# Antibody Fv design against a barstar domain protein

The target is a barstar domain protein from Coriobacteriales.

Target sequence: MTDVVERPRYILSAKKMSDRNKALDYMYETLPLPSDGGRNLDAIADLMGELPSCVIELRHVELLDGNGPLAEWGLQLRRMLFDTALQRDDLDLVIVR

Starting Fv, numbered sequentially along each chain (VH and VL): VH: EVQLVESGGGLVQPGGSLRLSCAASGFTLYDNFIHWVRQAPGKGLEWIGEIYPKQDYTNVHEKFKDRFTISVDKAKNSAYLQMNSLRAEDTAVYYCTREMDFPTPADALDVWGQGTLVTVSS VL: DIQLTQSPSSLSASVGDRVTITCRASESLSDVNGSLLQWYQQKPGKAPKLLIYAGSNLQSGVPSRFSGSGSGTDFTLTISSLQPEDFATYYCQQDRDSPTFGQGTKLEIK

This is the structural model for those sequences.
């Protein structure tokens, strides 16, 4: 008897993060985060620390490169995602091109 | 209103080169992901690549990256597909198309030009 | 690349018929929020036209007789009451990886 339950998977695409407000809206709409969460990276990091066990598939991560309209905030976002996944054994960040 | 128009197709000999143009009107091409897709006569659709000028981002499928280059001219609100070392199997209608903006993570192609025919024949 | 196989490759149907076209992917296109699969209509001599995005969302300006369903590897496009203008070839397309299209389904009106 096999009782393997696949962890929920959430796809985050950097293509949908063309400016800071869109990126924040998109993350709150895509990840199972409380709707009254703070609109900054520290708040999202804290909320991600409380997510149930899951897999986050991050697509087009190269767009969070410090260039374009996100600039340095985009690099900080990328760092926050990686750091949050490193702090937990039960949240996996999978990079997809 | 929102429109993409391809041009530059024609008859070319094997081994030749051709540059296709994609002129955008009704929106700023610089702020959008623009794709090139081709369709050989009687065949299906084949993705070639994409460009996002705002971040100097270009991605061409491995099949084509040795011979095809995608670029943009912001002042002319136009994208280009440079095709080199053309072969008979490159005969196709070439489309430029725009990727739909949010609200979905899917990269749907919501605006298409009417295409330009490239024929590679001796 | 992710392979998409459409069924049937062609069909004939009468005006008013309910038509179903399937698309099978070589790997899952879905997450908890939806699916990375589109449907396009292409009439002879014309560019493709987006019908359905993200598995089941109807594109603006597309008649409500068109609908998309399915998840994982199996997806369906349905035309609830076929009209004469629906004569076309239909393609599914995935964008979980480098975009690929199904081989197409040609719909002929009897």
């Amino acid at each position: 008897m096999t009782d393997v339950v696949e962890r929920p998977r959430y796809i985050l695409s950097a293509k949908k993060m063309s400016d800071r407000n869109k990126a924040l809206d998109y993350m709150y709409e895509t990840l199972p985060l409380p709707s009254d969460g703070g609109r900054n990276l520290d708040a999202i990091a804290d909320l991600m620390g409380e997510l149930p066990s899951c897999v986050i598939e991050l697509r087009h991560v190269e767009l969070l490169d410090g260039n374009g309209p996100l600039a340095e905030w985009g690099l900080q976002l990328r760092r926050m995602l990686f750091d949050t996944a490193l702090q937990r054994d039960d949240l996996d960040l999978v990079i997809v091109r | 209103e929102v429109q993409l128009v391809e041009s530059g197709g024609g008859l070319v000999q094997p081994g030749g080169s051709l540059r296709l143009s994609c002129a955008a009107s009704g929106f700023t091409l610089y702020d959008n992901f623009i794709h090139w897709v081709r369709q050989a006569p009687g065949k299906g659709l084949e993705w070639i690549g994409e460009i996002y000028p705002k971040q100097d981002y270009t991605n061409v499928h491995e099949k084509f990256k040795d011979r095809f280059t995608i670029s943009v001219d912001k002042a002319k609100n136009s994208a280009y597909l440079q095709m080199n070392s053309l072969r008979a199997e490159d005969t196709a209608v070439y489309y430029c198309t725009r990727e739909m903006d949010f609200p979905t993570p899917a990269d749907a192609l919501d605006v298409w030009g009417q295409g330009t025919l490239v024929t590679v024949s001796s | 690349d992710i392979q998409l196989t459409q069924s049937p490759s062609s069909l004939s149907a009468s005006v008013g018929d309910r038509v179903t076209i399937t698309c099978r992917a070589s790997e899952s296109l879905s997450d908890v929020n939806g699916s990375l699969l589109q449907w396009y209509q292409q009439k002879p001599g014309k560019a493709p036209k987006l019908l359905i995005y993200a598995g089941s969302n109807l594109q603006s300006g597309v008649p409500s007789r068109f609908s998309g369903s399915g998840s994982g590897t199996d997806f369906t496009l349905t035309i609830s009451s076929l009209q004469p203008e629906d004569f076309a070839t239909y393609y599914c397309q995935q964008d979980r990886d480098s975009p690929t299209f199904g081989q197409g389904t040609k719909l002929e009106i009897k």

All structures and outcomes here are computed predictions, and none has been tested by experiment.

## Step 1: VL N33L/D95Y

VL N33L/D95Y is predicted to destabilize the complex greatly, so the starting design remains the reference, the best design so far. In that design, VL N33 in CDR-L1 hydrogen-bonds to the backbone of target T30, and the backbone of VL D95 in CDR-L3 bonds to target R59. Leucine has no polar group to offer, and tyrosine removes a negative charge near an arginine. Either could matter, but the variant has no reliable pose to inspect.

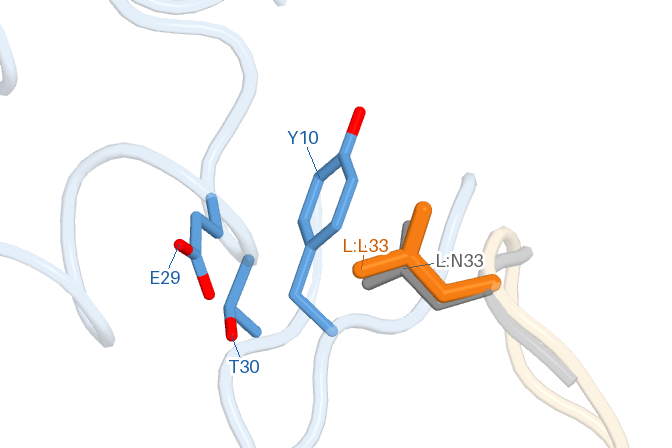
VL N33L near target Y10, E29 and T30, with the old side chain gray, the new one orange and target residues blue. Dashes in these pictures mark polar contacts in a single prediction; the text follows the consensus of the predictions, so the two can differ.

## Step 2: VH Y57A/D101G, VL L36R/D97N

For VH Y57A/D101G with VL L36R/D97N, the model expects binding to fall sharply, and the reference stands. The replacements remove the VH Y57 ring from target E62 and L63, and put a charge where VL L36 rests on target I11. They also remove acids that graze target K22 and R59. The variant cannot be placed with confidence, and no single cause is isolated.

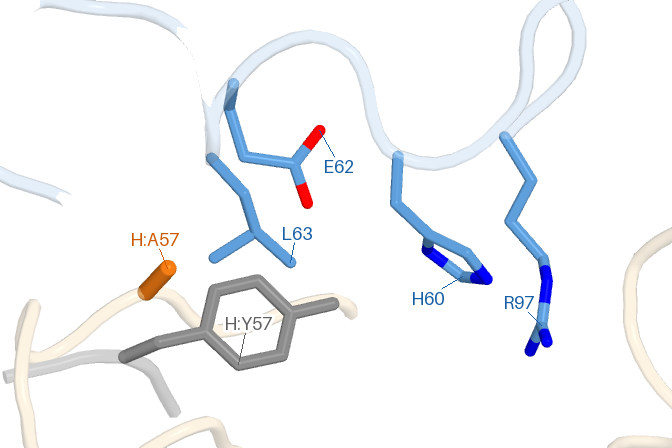
VH Y57A near target H60, E62, L63 and R97.

## Step 3: VL S30L

VL S30L is flagged for lower predicted affinity and is dropped. In CDR-L1, the backbone of VL S30 hydrogen-bonds to target R9. Leucine only brushes that arginine, and neighboring VL D31 stops packing against it. The bulkier side chain may shift the loop along the target strand.

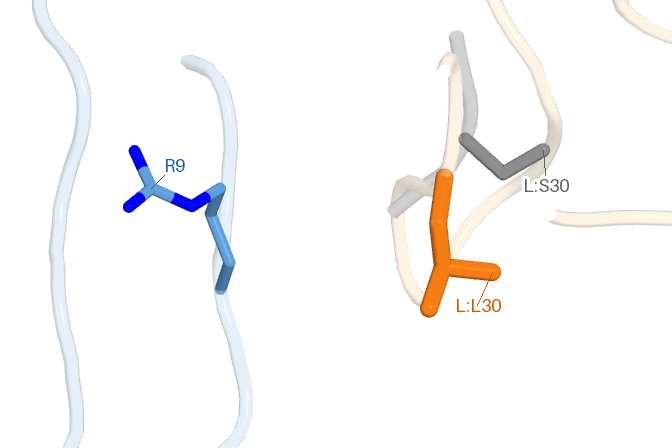
VL S30L beside target R9.

## Step 4: VL D31W

The binder is changed by VL D31W, with about no net effect on predicted binding, so the reference stays. Tryptophan keeps the packing on target R9 and I11, but gives up target Y10 and the aspartate's hydrogen bond to the I11 backbone. VH D107 trades a salt bridge with target K16 for a hydrogen bond to target H60, and VL N33 releases target T30. Gains and losses appear to cancel.

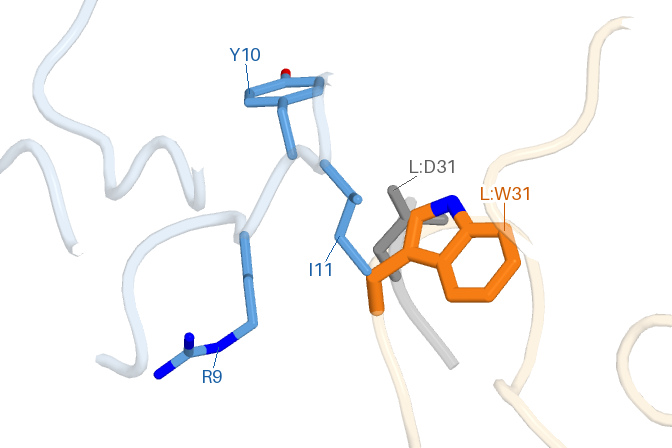
VL D31W beside target R9, Y10 and I11.

## Step 5: VH F33L/Q55K/P105L/A106I

The VH F33L/Q55K/P105L/A106I variant is predicted to associate far less readily than the reference and is discarded. In the reference, VH F33 lies against target K15 and L63, while VH Q55 hydrogen-bonds to target D65 and the L63 backbone. VH P105 and A106 sit by target K16. Lysine cannot both donate and accept hydrogen bonds as glutamine does, and larger side chains may distort CDR-H3. Without a dependable pose, these remain guesses.

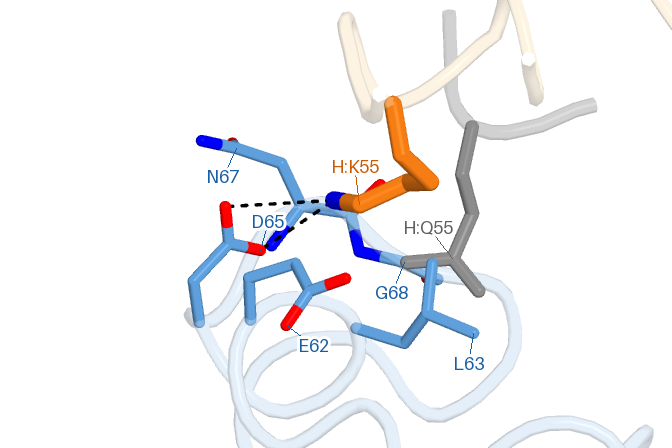
VH Q55K near target E62, L63, D65, N67 and G68.

## Step 6: VL D31N/D97F

In silico, VL D31N/D97F should lower affinity greatly, and neither replacement is kept. VL D31 lies along target R9 to I11, and VL D97 just reaches target R59. Removing acids near these arginines may weaken electrostatic attraction, but the new contacts cannot be modelled reliably.

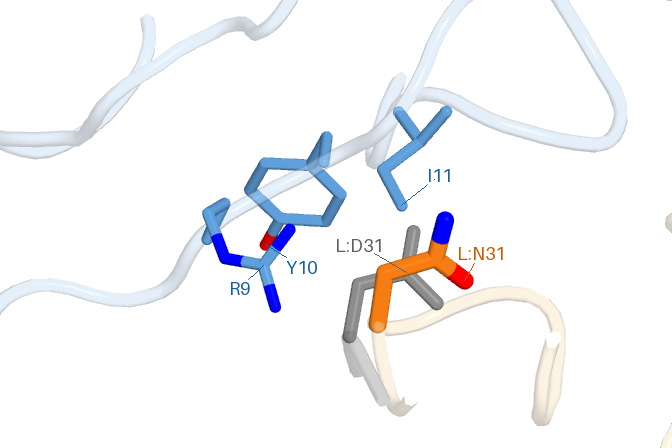
VL D31N, laid onto the earlier design's pose, beside target R9, Y10 and I11.

## Step 7: VH F102N/P103M

VH F102N/P103M is predicted to stabilize the complex and becomes the reference. In CDR-H3, VH F102 only grazes target K16, and VH P103 has no lasting contact. Now the backbone of VH N102 hydrogen-bonds to target K16, and VH M103 lies against target Y26. VH D107 also gains a bond to target H60. Flexible, nonpolar methionine suits an aromatic ring on a helix surface, and losing proline may let the loop settle, though the credit cannot be divided.

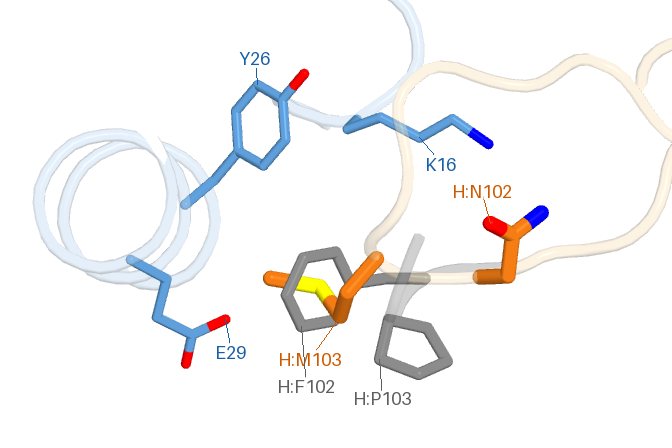
VH F102N/P103M near target K16, Y26 and E29.

## Step 8: VH F33Y/A106S, VL N33Y/L36K

For VH F33Y/A106S with VL N33Y/L36K, the model expects binding to fall steeply, and the set is dropped. Lysine puts a charge where VL L36 packs against target I11 and R59, and tyrosine may crowd the site where VL N33 bonds to target T30. The VH replacements add hydroxyls near target K15, L63 and K16. No trustworthy pose emerges to distinguish these effects.

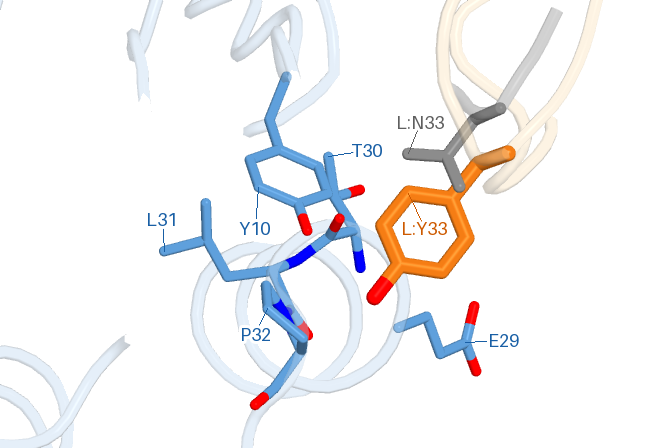
VL N33Y near target Y10, E29, T30, L31 and P32.

## Step 9: VL N33G/R96H

VL N33G/R96H comes back with predicted affinity down, leaving the reference in place. Glycine loses the hydrogen bond to the target T30 backbone, and VL D31 slips off target Y10. In CDR-L3, histidine relieves the like-charge approach to target R9, but exchanges a salt bridge with target E57 for a hydrogen bond and packing. That relief apparently does not cover the combined losses.

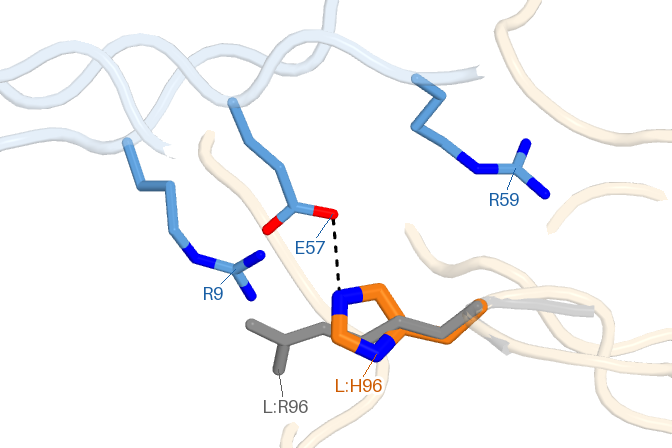
VL R96H near target R9, E57 and R59.

## Step 10: VH A106D, VL D31W

The binder is changed by VH A106D and VL D31W. Predicted binding is enhanced, and both are carried forward. VH D106 keeps the backbone hydrogen bond to target K16 and adds a complementary charge nearby. VL W31 covers target R9, Y10 and I11, without aspartate's bond to the I11 backbone.

Elsewhere, VH N102 gains a hydrogen bond to target K16 and VL D95 a salt bridge with target R59, while CDR-L1 loses contacts with target P8 and T30. Tryptophan alone is neutral in step 4, which hints that VH D106 matters, but the background differs and the two may cooperate.

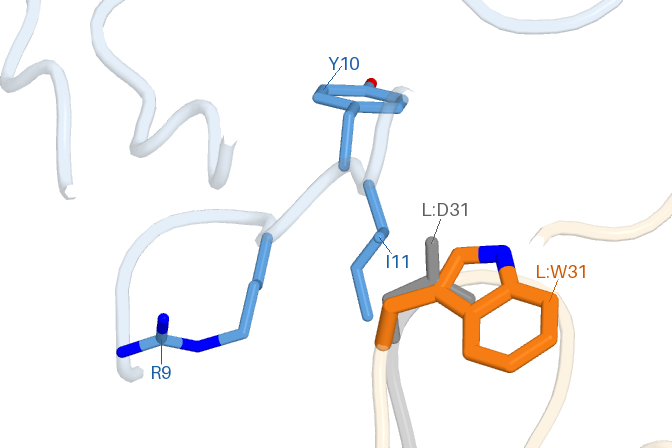
VL D31W alongside target R9, Y10 and I11.

## Step 11: VH K54G/T58I, VL S28N/S98L

The variant with VH K54G/T58I and VL S28N/S98L is predicted to associate more readily and becomes the reference. Neither serine has a steady contact, whereas VL L98 packs against target R97 and VL N28 grazes target R9. VL S30 regains its backbone bond to target R9, and VL V32 its packing on target P8. In CDR-H2, VH position 54 still only brushes target G68, and VH position 58 stays out of contact. The visible gains lie in VL, although no replacement is tested alone.

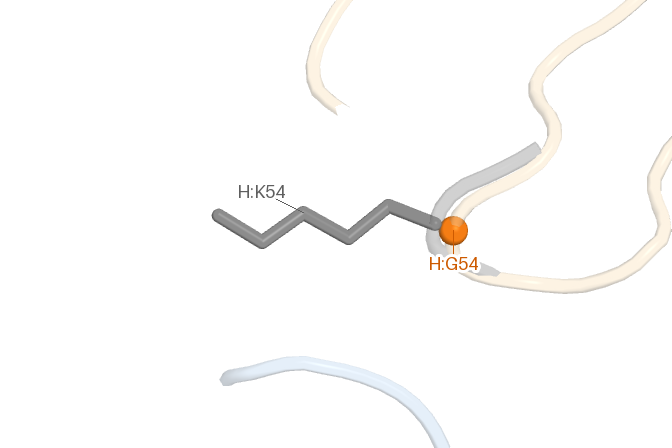
VH K54G, with no target residue close enough to draw.

## Step 12: VH L29I

In silico, VH L29I should leave affinity about the same, and it is not adopted. Neither side chain at this CDR-H1 position holds a target contact, so exchanging similar hydrophobic residues plausibly matters little.

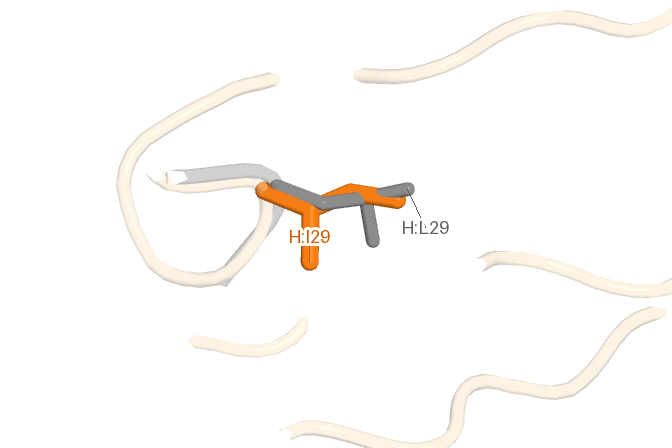
VH L29I, with no target residue in drawing range.

## Step 13: VH D101Q/M103P

VH D101Q/M103P is predicted to destabilize the complex and is set aside. Neutral glutamine loses the salt bridge from VH D101 to target K22. VH M103 packs across target K22, D25 and Y26, whereas proline hardly reaches Y26. VH N102 gains a backbone bond to target K16, but VL V32 loses packing on target R9. Both replacements reduce contact with the same helix, and either may account for the decline.

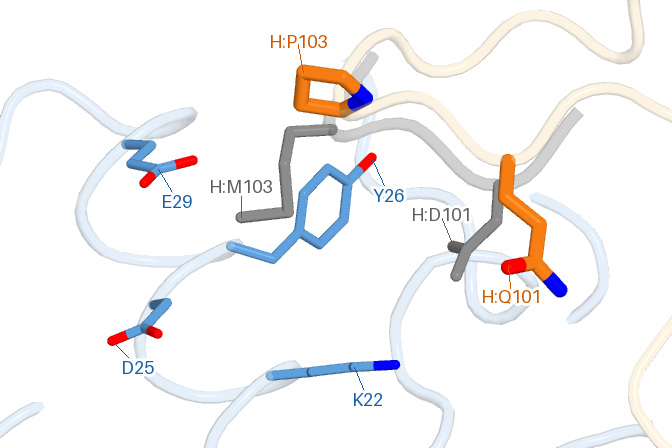
VH D101Q/M103P near target K22, D25, Y26 and E29.

## Step 14: VL D97E

For VL D97E, the model expects binding to hold roughly level, and the reference keeps aspartate. The longer glutamate turns a glancing contact with target R97 into a salt bridge. At the target's C terminus, the cost of ordering and desolvating flexible side chains may offset that attraction.

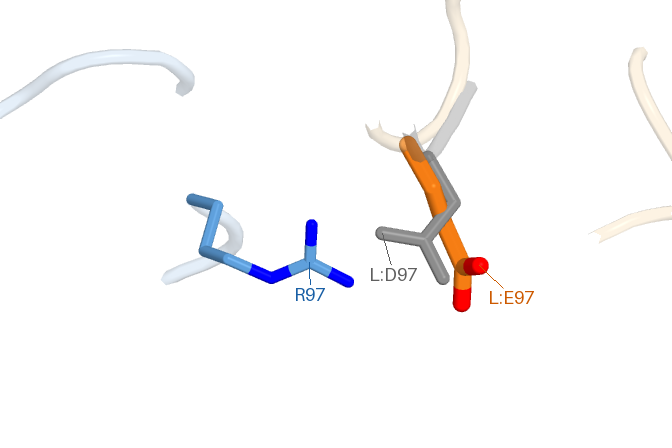
VL D97E beside target R97.

## Step 15: VH D106R

VH D106R is flagged for a large drop in predicted affinity and is rejected. VH D106 bonds through its backbone to target K16, while the arginine variant finds no convincing pose. Both alanine and aspartate fit here, so excess bulk or repulsion from target K16 and R59 is a likely cause.

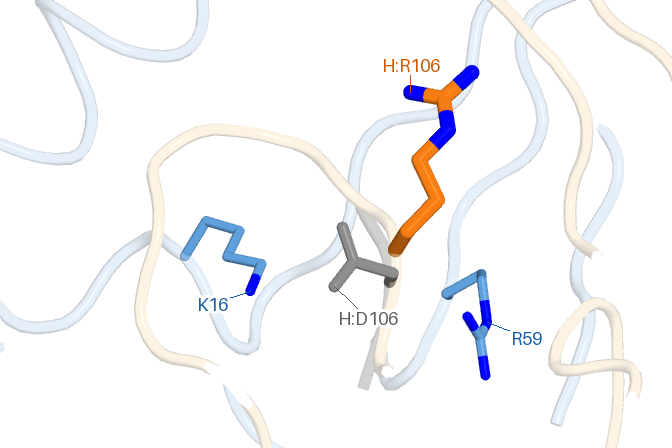
VH D106R near target K16 and R59.

## Step 16: VH F33P/T104Q, VL R96S/L98M

The binder is changed by VH F33P/T104Q and VL R96S/L98M. Predicted binding is severely impaired, and the reference stands. VH P33 still meets target K15 but loses L63, and VH Q55 loses its hydrogen bonds to target L63 and D65 and its packing on N67. VH Q104 keeps the backbone bond to target K16.

VL S96 forfeits the salt bridge with target E57, and VL M98 leaves target R97. A backbone bond from VL S96 to target R59 and new packing of VH Y52 on target K15 seem too little to offset losses in both chains.

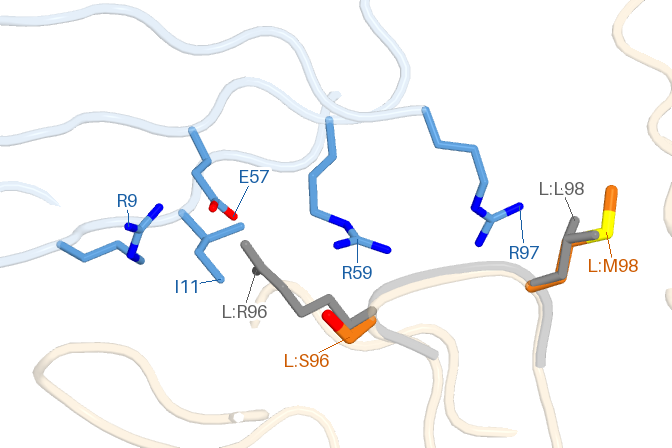
VL R96S/L98M near target R9, I11, E57, R59 and R97.

## Step 17: VL G34S

The VL G34S variant is predicted to associate more readily and becomes the reference. Neither residue makes steady contact with the target, so the effect appears indirect. VL W31 gains packing and a hydrogen bond with target E57, and VL N33 packs against target Y10. In exchange, VL R96 loses its salt bridge with target E57, VL S30 its bond to target R9, and VH Y57 its packing on target L63. Serine allows fewer backbone shapes than glycine and may settle CDR-L1 into a better fit.

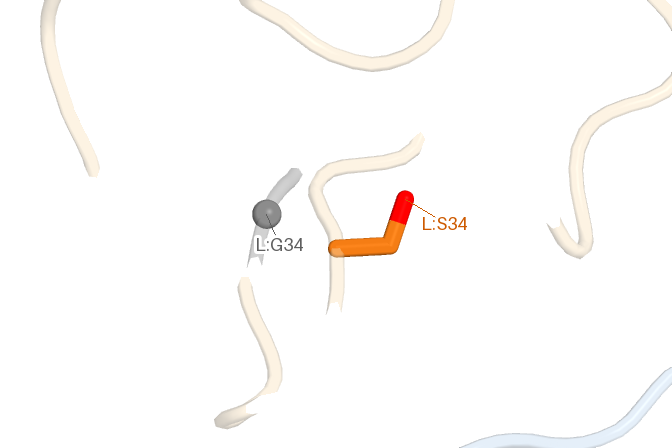
VL G34S, with no target residue near enough to draw.

## The resulting design

The best design comes from step 17 and carries VH K54G/T58I/F102N/P103M/A106D and VL S28N/D31W/G34S/S98L. It is predicted to bind far better than the starting design, with a confidently modelled interface.

Final sequence: VH: EVQLVESGGGLVQPGGSLRLSCAASGFTLYDNFIHWVRQAPGKGLEWIGEIYPGQDYINVHEKFKDRFTISVDKAKNSAYLQMNSLRAEDTAVYYCTREMDNMTPDDALDVWGQGTLVTVSS VL: DIQLTQSPSSLSASVGDRVTITCRASENLSWVNSSLLQWYQQKPGKAPKLLIYAGSNLQSGVPSRFSGSGSGTDFTLTISSLQPEDFATYYCQQDRDLPTFGQGTKLEIK

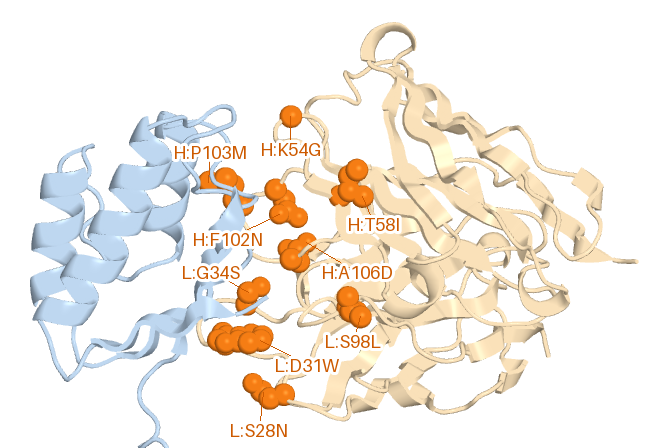
The whole final complex, with the target pale blue, the binder pale orange and side chains that differ from the start as orange spheres.

## What this target wants

The predictions favor acids facing the target's basic residues: VH E50, E99 and D107 at target K15, VH D101 at target K22, and VH D107 and VL D95 at target R59. Target K16 takes hydrogen bonds from VH N102 and the backbones of VH T104 and D106, with a small or acidic side chain preferred at VH 106.

Around these charges, they favor nonpolar packing: VH M103 on target Y26, VH F33 on target K15 and L63, and VL W31 and V32 along the target strand at R9 and Y10, supported indirectly by VL S34. The amides VH Q55 and VL N33 supply hydrogen bonds to the target's backbone.

They argue most directly against arginine at VH 106 and leucine at VL 30. Positive charge at VL 36 and replacements of VH F33, VH D101, VL N33 or VL R96 also look unfavorable, though only in combinations. An added salt bridge to target R97 brings no clear predicted gain.